Biochemist: Our target is UPF0248 protein B6F84_01540 from Thermoprotei, and the stretch we have may be only one domain of it. The binder is a nanobody of 124 residues. Every structure and every binding effect we discuss is computed, and none has been measured.
Target sequence: MKIKEAINMIIWKYKDRKEDFQLVIRDRFVNEVEIPFKDIQRVDNNYIYLYNETIIPLHRVLRIKKGNITIWRRYST
Starting nanobody: QVQLVESGGGLVQAGDSLTLSCAASGRISSIADMGWFRQHPGKEREFVASISFYGGSTYYADSVKGRFTISRDDVKNMVYLQMNSLKPEDTAVYYCAATRLYGAYDRPSSYDYWGQGTQVTVSS

Co-folded model of the target and the binder:
Amino acid sequence: MKIKEAINMIIWKYKDRKEDFQLVIRDRFVNEVEIPFKDIQRVDNNYIYLYNETIIPLHRVLRIKKGNITIWRRYST
Amino acid sequence: QVQLVESGGGLVQAGDSLTLSCAASGRISSIADMGWFRQHPGKEREFVASISFYGGSTYYADSVKGRFTISRDDVKNMVYLQMNSLKPEDTAVYYCAATRLYGAYDRPSSYDYWGQGTQVTVSS
Repeated sequence: MKIKEAINMIIWKYKDRKEDFQLVIRDRFVNEVEIPFKDIQRVDNNYIYLYNETIIPLHRVLRIKKGNITIWRRYST
Repeated sequence: QVQLVESGGGLVQAGDSLTLSCAASGRISSIADMGWFRQHPGKEREFVASISFYGGSTYYADSVKGRFTISRDDVKNMVYLQMNSLKPEDTAVYYCAATRLYGAYDRPSSYDYWGQGTQVTVSS
């Protein structure tokens, strides 16, 4: 499953439980940052758009977590 | 829709310290990254420091690492650049910049909003 499809599945199929899910993104210096799915408005082929209008490049996504459990992971290559 | 105003520039001696401030107003909740850039006479803007509002990571140009510190006050909507051990080569116009794009880091083209600049002059 591609990352855009995985994000959309959570946004639409799990909308009542978004607070269970976190997006893990790569940061150059602190390594990883977690973004709650409740903050995510939409996604396109290149970007994730947060409700506050912050824009996150889609290629920075490493994993999706439910609680402490990884449910989607980017392949390292 | 974001306005940035720099302050704190001035004339100082080599070895002195100076603190620059950047006040942000307008639609500031959308800002993901802020940074400081500087422009020497006749040259392009160069990166100085950046801070990410998600995760709080900071990044510095090699020429200022260890001497300059970027920091943030979320209550006052301020970003600061503490400049220590100033050298004549630090003389430039310093610009505050902001963007909605997470991970802009050192790329001027990734920043949407710019202040008018504040002059820093370091005499030998």
Residues are numbered sequentially along each chain. What does the binding site look like?

Structural biologist: It is mostly strands, with a little loop and one helical residue, the target's R60. It mixes two characters. There is a greasy side, with the target's I25, V33, I35, I55, I56 and P57, and a charged side, with its R26, D27, R28, E53 and R60. In the starting model all three CDRs take part. CDR1 lies near the target's N52, E53 and T54, CDR2 reaches its D27, F29 and I35, and CDR3 runs alongside its I55 while touching residues on both sides. That starting nanobody is our first working design.

Biochemist: Let's begin in CDR3 with a double mutant, L101I+Y102K. One mutation reshapes a greasy side chain, and the other swaps an aromatic ring for a flexible positive charge. How does it do?

Structural biologist: It is predicted to bind worse, so the working design stays as it was. Before the change, L101 sits against the target's Y47, I55 and P57. Y102 covers its I25, D27, I56 and R60, hydrogen-bonds to D27, and pairs backbone to backbone with I55. The mutant's own contacts can't be modelled reliably. Losing the ring at 102 may be what hurts, but the two mutations were made together, so neither can be blamed alone.

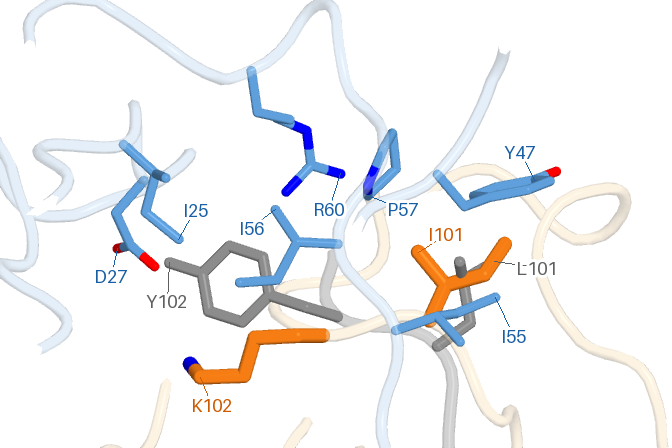
Y102K and L101I, with old side chains in gray, new ones in orange, and the target's I25, D27, Y47, I55, I56, P57 and R60 in blue. Dashes in these pictures mark polar contacts in a single prediction; the text goes by what most predictions agree on, which may be fewer bonds.

Biochemist: Next, CDR1. A32M replaces a very small side chain with a long, greasy one. What happens?

Structural biologist: Predicted affinity decreases, and the mutation is not kept. A32 only grazes the target's T54, and there is no trustworthy picture of where M32 goes. The likeliest reason is size, since methionine is much bulkier than alanine, but the contacts don't prove it.

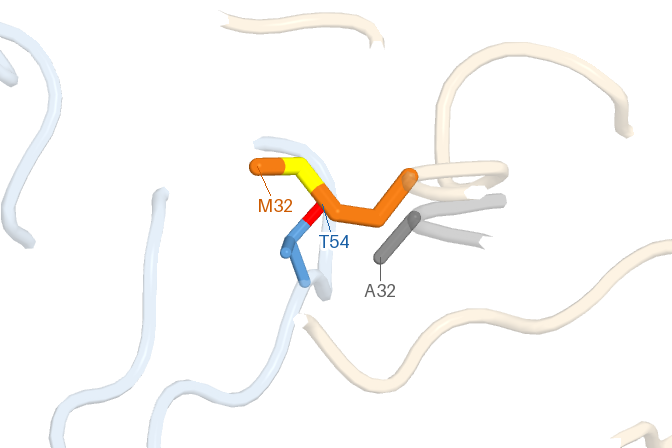
A32M, shown with the target's T54.

Biochemist: And T58A+G103Y? That trims a side chain in CDR2 and puts a large aromatic one where CDR3 has a glycine.

Structural biologist: This mutant is also predicted to bind worse, and the working design is unchanged. T58 makes only slight contact with the target's F29, while the backbone of G103 hydrogen-bonds to its R60. Neither new residue can be placed with confidence. Tyrosine's bulk at 103 may disturb that backbone contact, though the pair doesn't tell us which mutation matters.

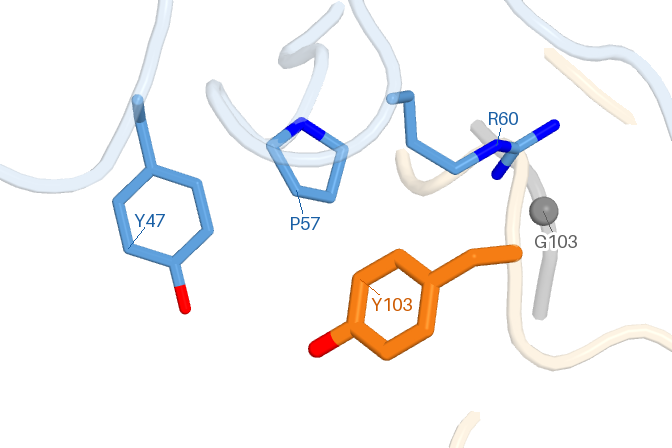
G103Y, shown with the target's Y47, P57 and R60.

Biochemist: Let's try another pair, G55N+A104Y. Both positions gain a larger side chain, one in CDR2 and one in CDR3.

Structural biologist: The model ranks it below the working design, so both mutations are dropped. G55 lightly touches the target's V30 and V33, and A104 has no lasting contact with the target at all. With so little there to lose, and no dependable placement for N55 or Y104, the contacts don't explain the drop.

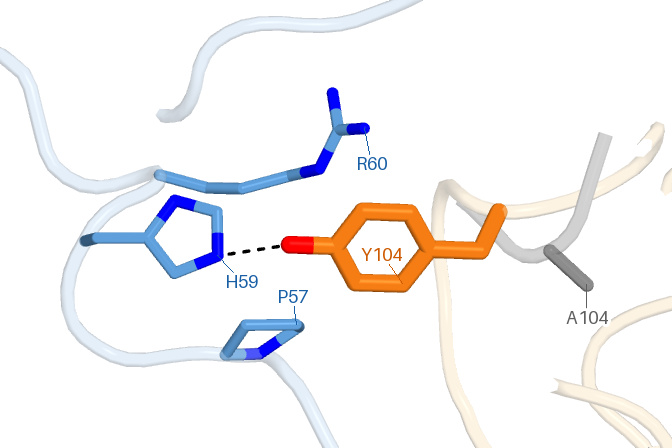
A104Y, shown with the target's P57, H59 and R60.

Biochemist: Back to 101 with a single mutation, L101W. It stays hydrophobic but becomes much larger.

Structural biologist: Predicted affinity falls here too, and L101 stays. Leucine nestles against the target's Y47, I55 and P57, whereas the tryptophan has no reliable position in the model. Since the greasy character is kept, size is the natural suspect: the indole may simply be too big for this spot.

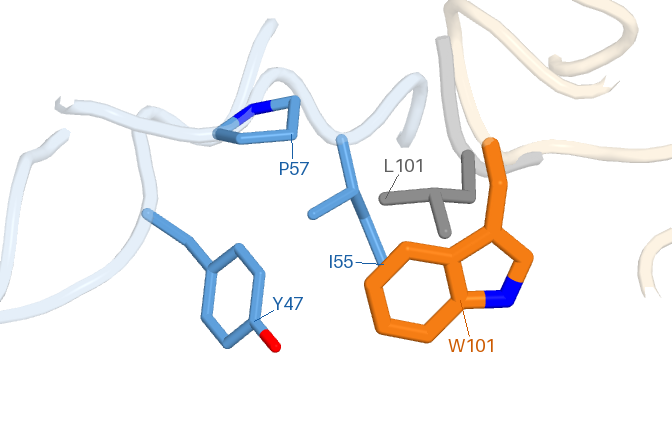
L101W, shown with the target's Y47, I55 and P57.

Biochemist: What about S29H in CDR1, where a small polar side chain becomes an aromatic, polar one?

Structural biologist: Binding is predicted to be about the same, so the working design carries on without it. S29 touches the target through its backbone, which hydrogen-bonds to N52. That may be why the side chain can change at little cost, although the model doesn't settle where H29 sits.

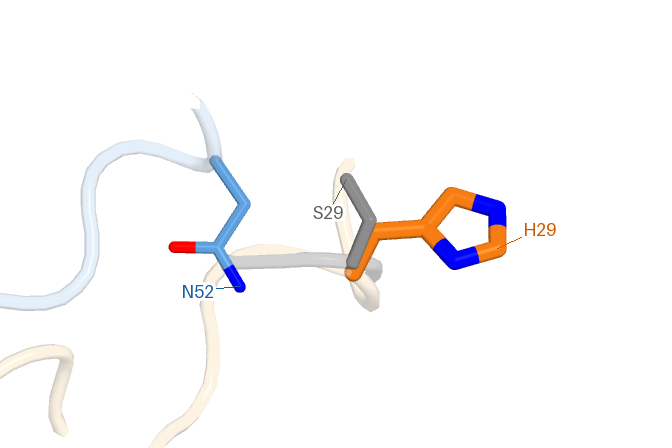
S29H, shown with the target's N52.

Biochemist: Then S29Q, at the same position, with a longer, uncharged polar side chain?

Structural biologist: Again there is essentially no change in predicted affinity, and S29 remains. This time the contacts are clear: Q29 keeps the backbone hydrogen bond to the target's N52. Elsewhere, the binder's R107 comes close to the target's R28, which puts two positive charges near each other. The kept backbone contact fits the flat outcome.

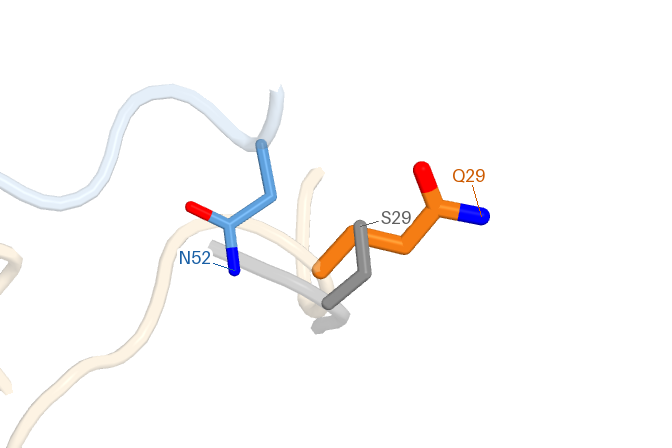
S29Q, shown with the target's N52.

Biochemist: Now Y59E+R100G. CDR2 trades an aromatic ring for an acid, and CDR3 loses a whole basic side chain.

Structural biologist: The double mutant is predicted to bind worse and is set aside. Y59 lies against the target's F29. R100 rests on its E53 and I55 and also pairs with I55 through the backbone. No confident contacts emerge for E59 or G100. Glycine removes a positive charge that sat beside the acidic E53, a plausible loss, but Y59E could be just as responsible.

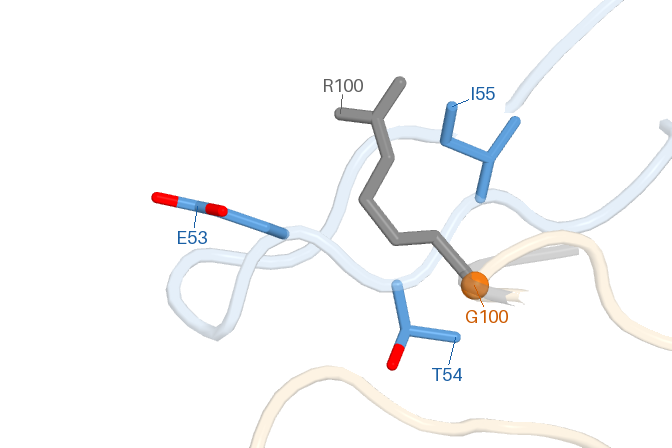
R100G, shown with the target's E53, T54 and I55.

Biochemist: G55D goes in alone. It is a small step in size, but it adds a negative charge to CDR2.

Structural biologist: Predicted affinity decreases, and G55 is retained. The glycine brushes the target's V30 and V33, and the aspartate can't be positioned reliably. A charged acid is a poor match for two valines, which may be the reason.

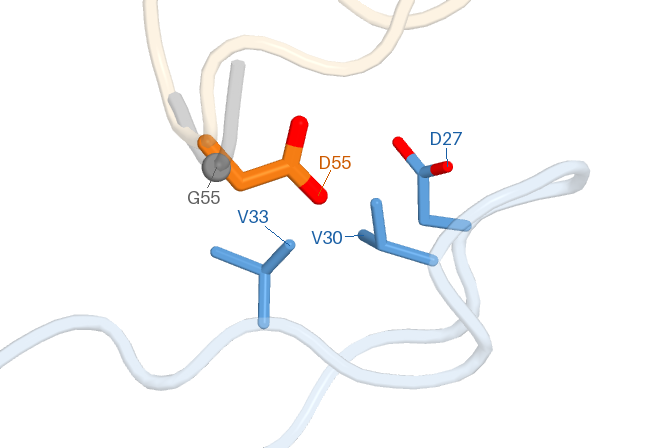
G55D, laid onto the earlier design's pose, shown with the target's D27, V30 and V33.

Biochemist: How about S29K+Y105H? That is a positive charge in CDR1 together with a smaller aromatic ring in CDR3.

Structural biologist: It comes out worse in the predictions, so neither mutation is adopted. S29 has its backbone bond to the target's N52. Y105 does far more: its side chain hydrogen-bonds to R60 and to the backbone of R28, and it covers R28, F29 and R60. Histidine may not replace all of that, but K29 was never tested by itself and the new contacts are unresolved, so the cause stays open.

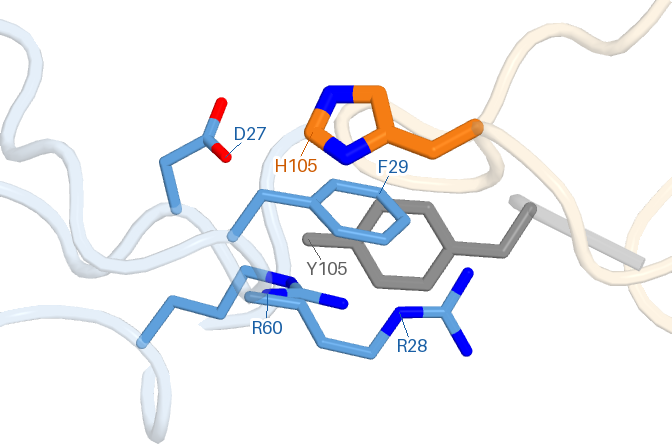
Y105H, shown with the target's D27, R28, F29 and R60.

Biochemist: Let's return to 102 with Y102G, which strips the side chain away entirely.

Structural biologist: The mutant is predicted to bind worse, and Y102 stays. The tyrosine spans the target's I25, D27, I56 and R60 and hydrogen-bonds to D27, while its backbone pairs with I55. Glycine has no side chain with which to cover that surface, which probably accounts for the loss, even though its own pose is uncertain.

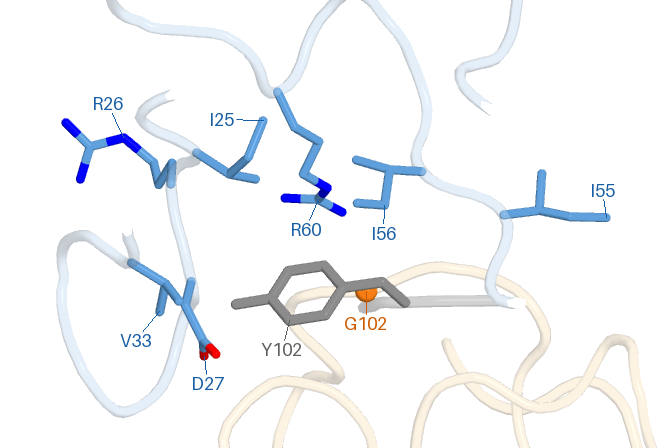
Y102G, shown with the target's I25, R26, D27, V33, I55, I56 and R60.

Biochemist: And Y102A, which leaves just a methyl group?

Structural biologist: Predicted affinity goes down once more, and the working design holds. The same tyrosine contacts are at stake, and A102 has no dependable modelled contacts to replace them. A methyl group is probably too small to fill in for the ring.

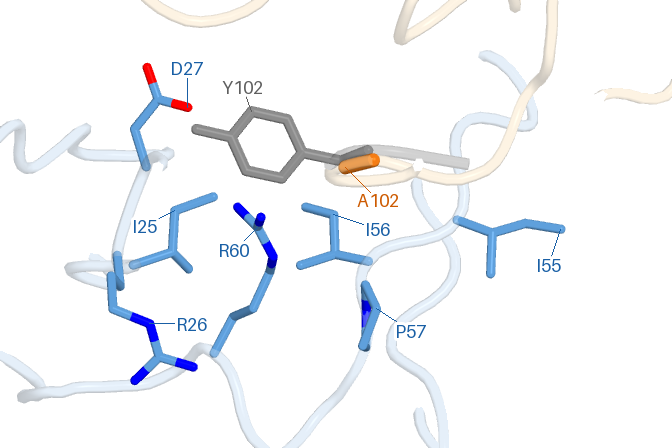
Y102A, shown with the target's I25, R26, D27, I55, I56, P57 and R60.

Biochemist: Over in CDR2, Y54Q exchanges an aromatic side chain for a polar amide.

Structural biologist: That is predicted to weaken binding, and Y54 is kept. It leans on the target's I35, L50 and T54 and hydrogen-bonds to N52. Q54 has no reliable placement. Glutamine can still form hydrogen bonds, but it is a weaker partner for isoleucine and leucine, so lost greasy contact is the likely problem.

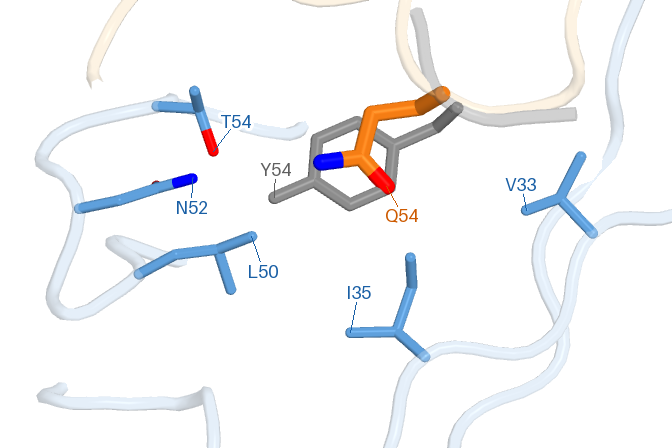
Y54Q, shown with the target's V33, I35, L50, N52 and T54.

Biochemist: One more at 102: Y102F, which keeps the ring and removes only the hydroxyl.

Structural biologist: This one is predicted to bind better, and F102 is carried forward in a new working design. The hydrogen bond to the target's D27 disappears. The ring still covers I25, D27, I56 and R60, adds R26, and keeps the backbone pairing with I55. Nearby, S50 gains a hydrogen bond to the target's R28 and Y54 gains one to its T54, while S57 no longer rests on V30. The ring seems to matter more here than the hydroxyl.

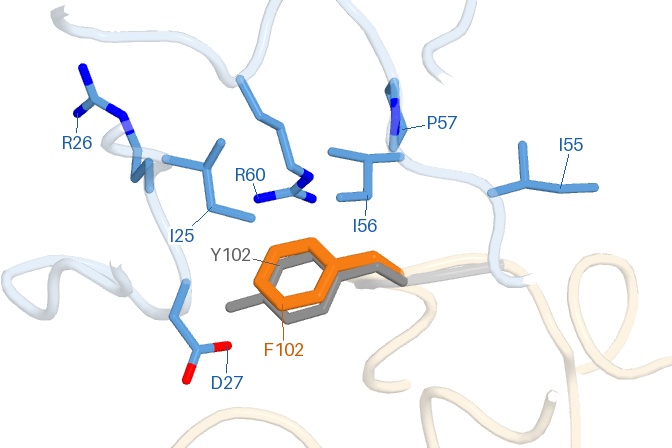
Y102F, shown with the target's I25, R26, D27, I55, I56, P57 and R60.

Biochemist: On that background, S30P+F102L puts a rigid proline in CDR1 and a greasy but non-aromatic side chain at 102.

Structural biologist: Predicted affinity drops by a large margin, and both mutations are rejected. S30 sits on the target's E53, with a backbone hydrogen bond to T54, and F102 has the contacts just described. Neither replacement can be placed with confidence. Leucine's missing ring fits the earlier losses at 102, but the proline may contribute as much or more.

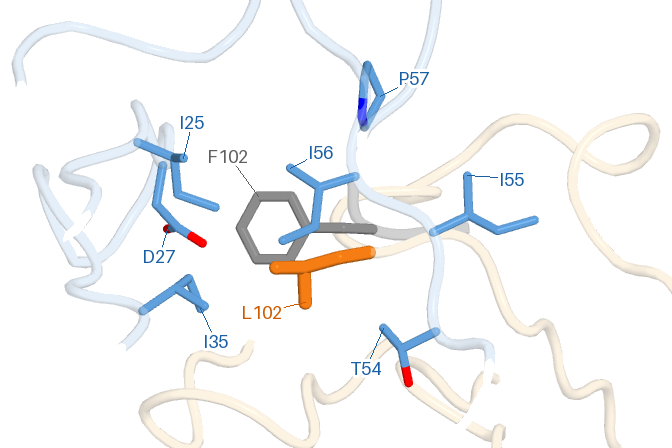
F102L, shown with the target's I25, D27, I35, T54, I55, I56 and P57.

Biochemist: Y54I now, still with F102 in place. The ring goes, and a compact, greasy side chain comes in.

Structural biologist: It is predicted to bind better, so I54 joins F102 in the working design. Its own contacts don't obviously explain why. Y54 had covered the target's V33, I35 and T54 and hydrogen-bonded to N52 and T54, whereas I54 makes only light contact with V33, I35, L50, T54 and I56. Elsewhere, A32 now rests on T54, R100 on I55, and Y105 bonds to D27. In exchange, S30 loses its backbone bond to T54, S50 its bond to R28, and F102 its contact with R26. A greasy side chain does at least suit this greasy patch.

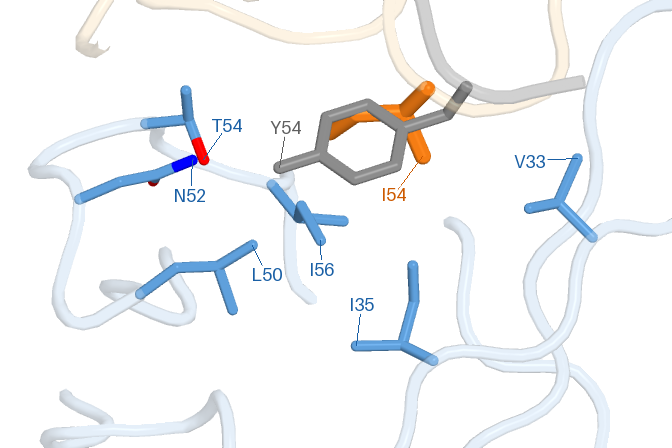
Y54I, shown with the target's V33, I35, L50, N52, T54 and I56.

Biochemist: And G55S+L101V? CDR2 gains a small hydroxyl, and CDR3 gets a slightly shorter greasy side chain.

Structural biologist: Predicted affinity increases, and both mutations are kept. S55 hydrogen-bonds to the target's D27 and touches V33, which the glycine only skimmed. V101 holds on to I55 and P57 but gives up Y47. The side chain of R100 now bonds to the backbone of E53, while G103 loses its backbone bond to R60. The new bond from S55 is an attractive explanation, but the pair doesn't separate its effect from that of V101.

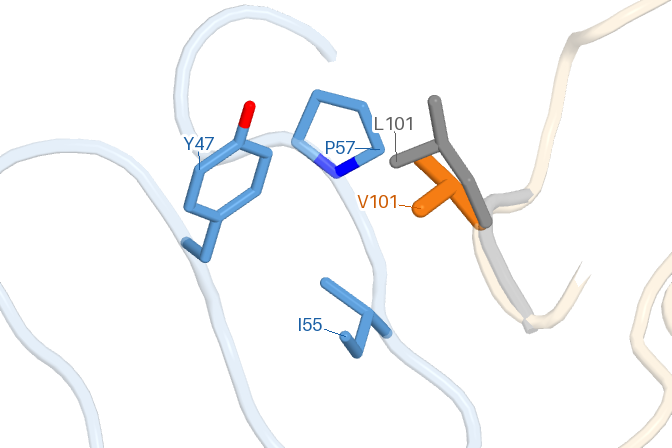
L101V, shown with the target's Y47, I55 and P57.

Biochemist: So where does that leave us?

Structural biologist: With this as the best design, carrying Y54I, G55S, L101V and Y102F. It is predicted to bind far better than the starting nanobody, and its modelled interface is confident.
Final nanobody: QVQLVESGGGLVQAGDSLTLSCAASGRISSIADMGWFRQHPGKEREFVASISFISGSTYYADSVKGRFTISRDDVKNMVYLQMNSLKPEDTAVYYCAATRVFGAYDRPSSYDYWGQGTQVTVSS

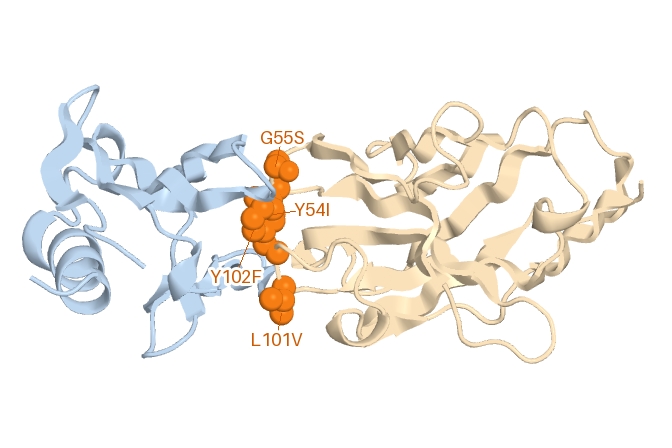
The whole final complex, with the target in pale blue, the binder in pale orange, and the side chains that differ from the start as orange spheres.

Biochemist: What does this target want from a binder, then?

Structural biologist: The predictions favor a greasy CDR3 centre. Position 102 wants an aromatic ring, phenylalanine above tyrosine; glycine and alanine each lose out alone, and lysine and leucine do so in pairs. Position 101 wants a mid-sized greasy side chain. Tryptophan looks too large, and valine did well, though only alongside G55S.

Biochemist: And CDR2?

Structural biologist: At 54, isoleucine is favored over tyrosine, and glutamine is disfavored. At 55, serine sits in the best design, aspartate is predicted to hurt, and asparagine fell short only as part of a pair. Around them, S55, S57, Y59 and Y105 all hydrogen-bond to the target's D27 in the final model, so polar groups that can reach that acid look useful.

Biochemist: What about the charges, and the places to leave alone?

Structural biologist: R27 forms a salt bridge with the target's E53, and D106 forms one with its R28. Neither was varied, so keeping them is a sensible default rather than a tested rule. R107 lies close to the target's R60, a like-charge contact that remains untested. I would keep A32, since methionine there is predicted to hurt, and also S30, Y59, R100, G103 and Y105, whose replacements failed only in pairs. Position 29 looks forgiving: histidine and glutamine change little, and lysine was never tried alone.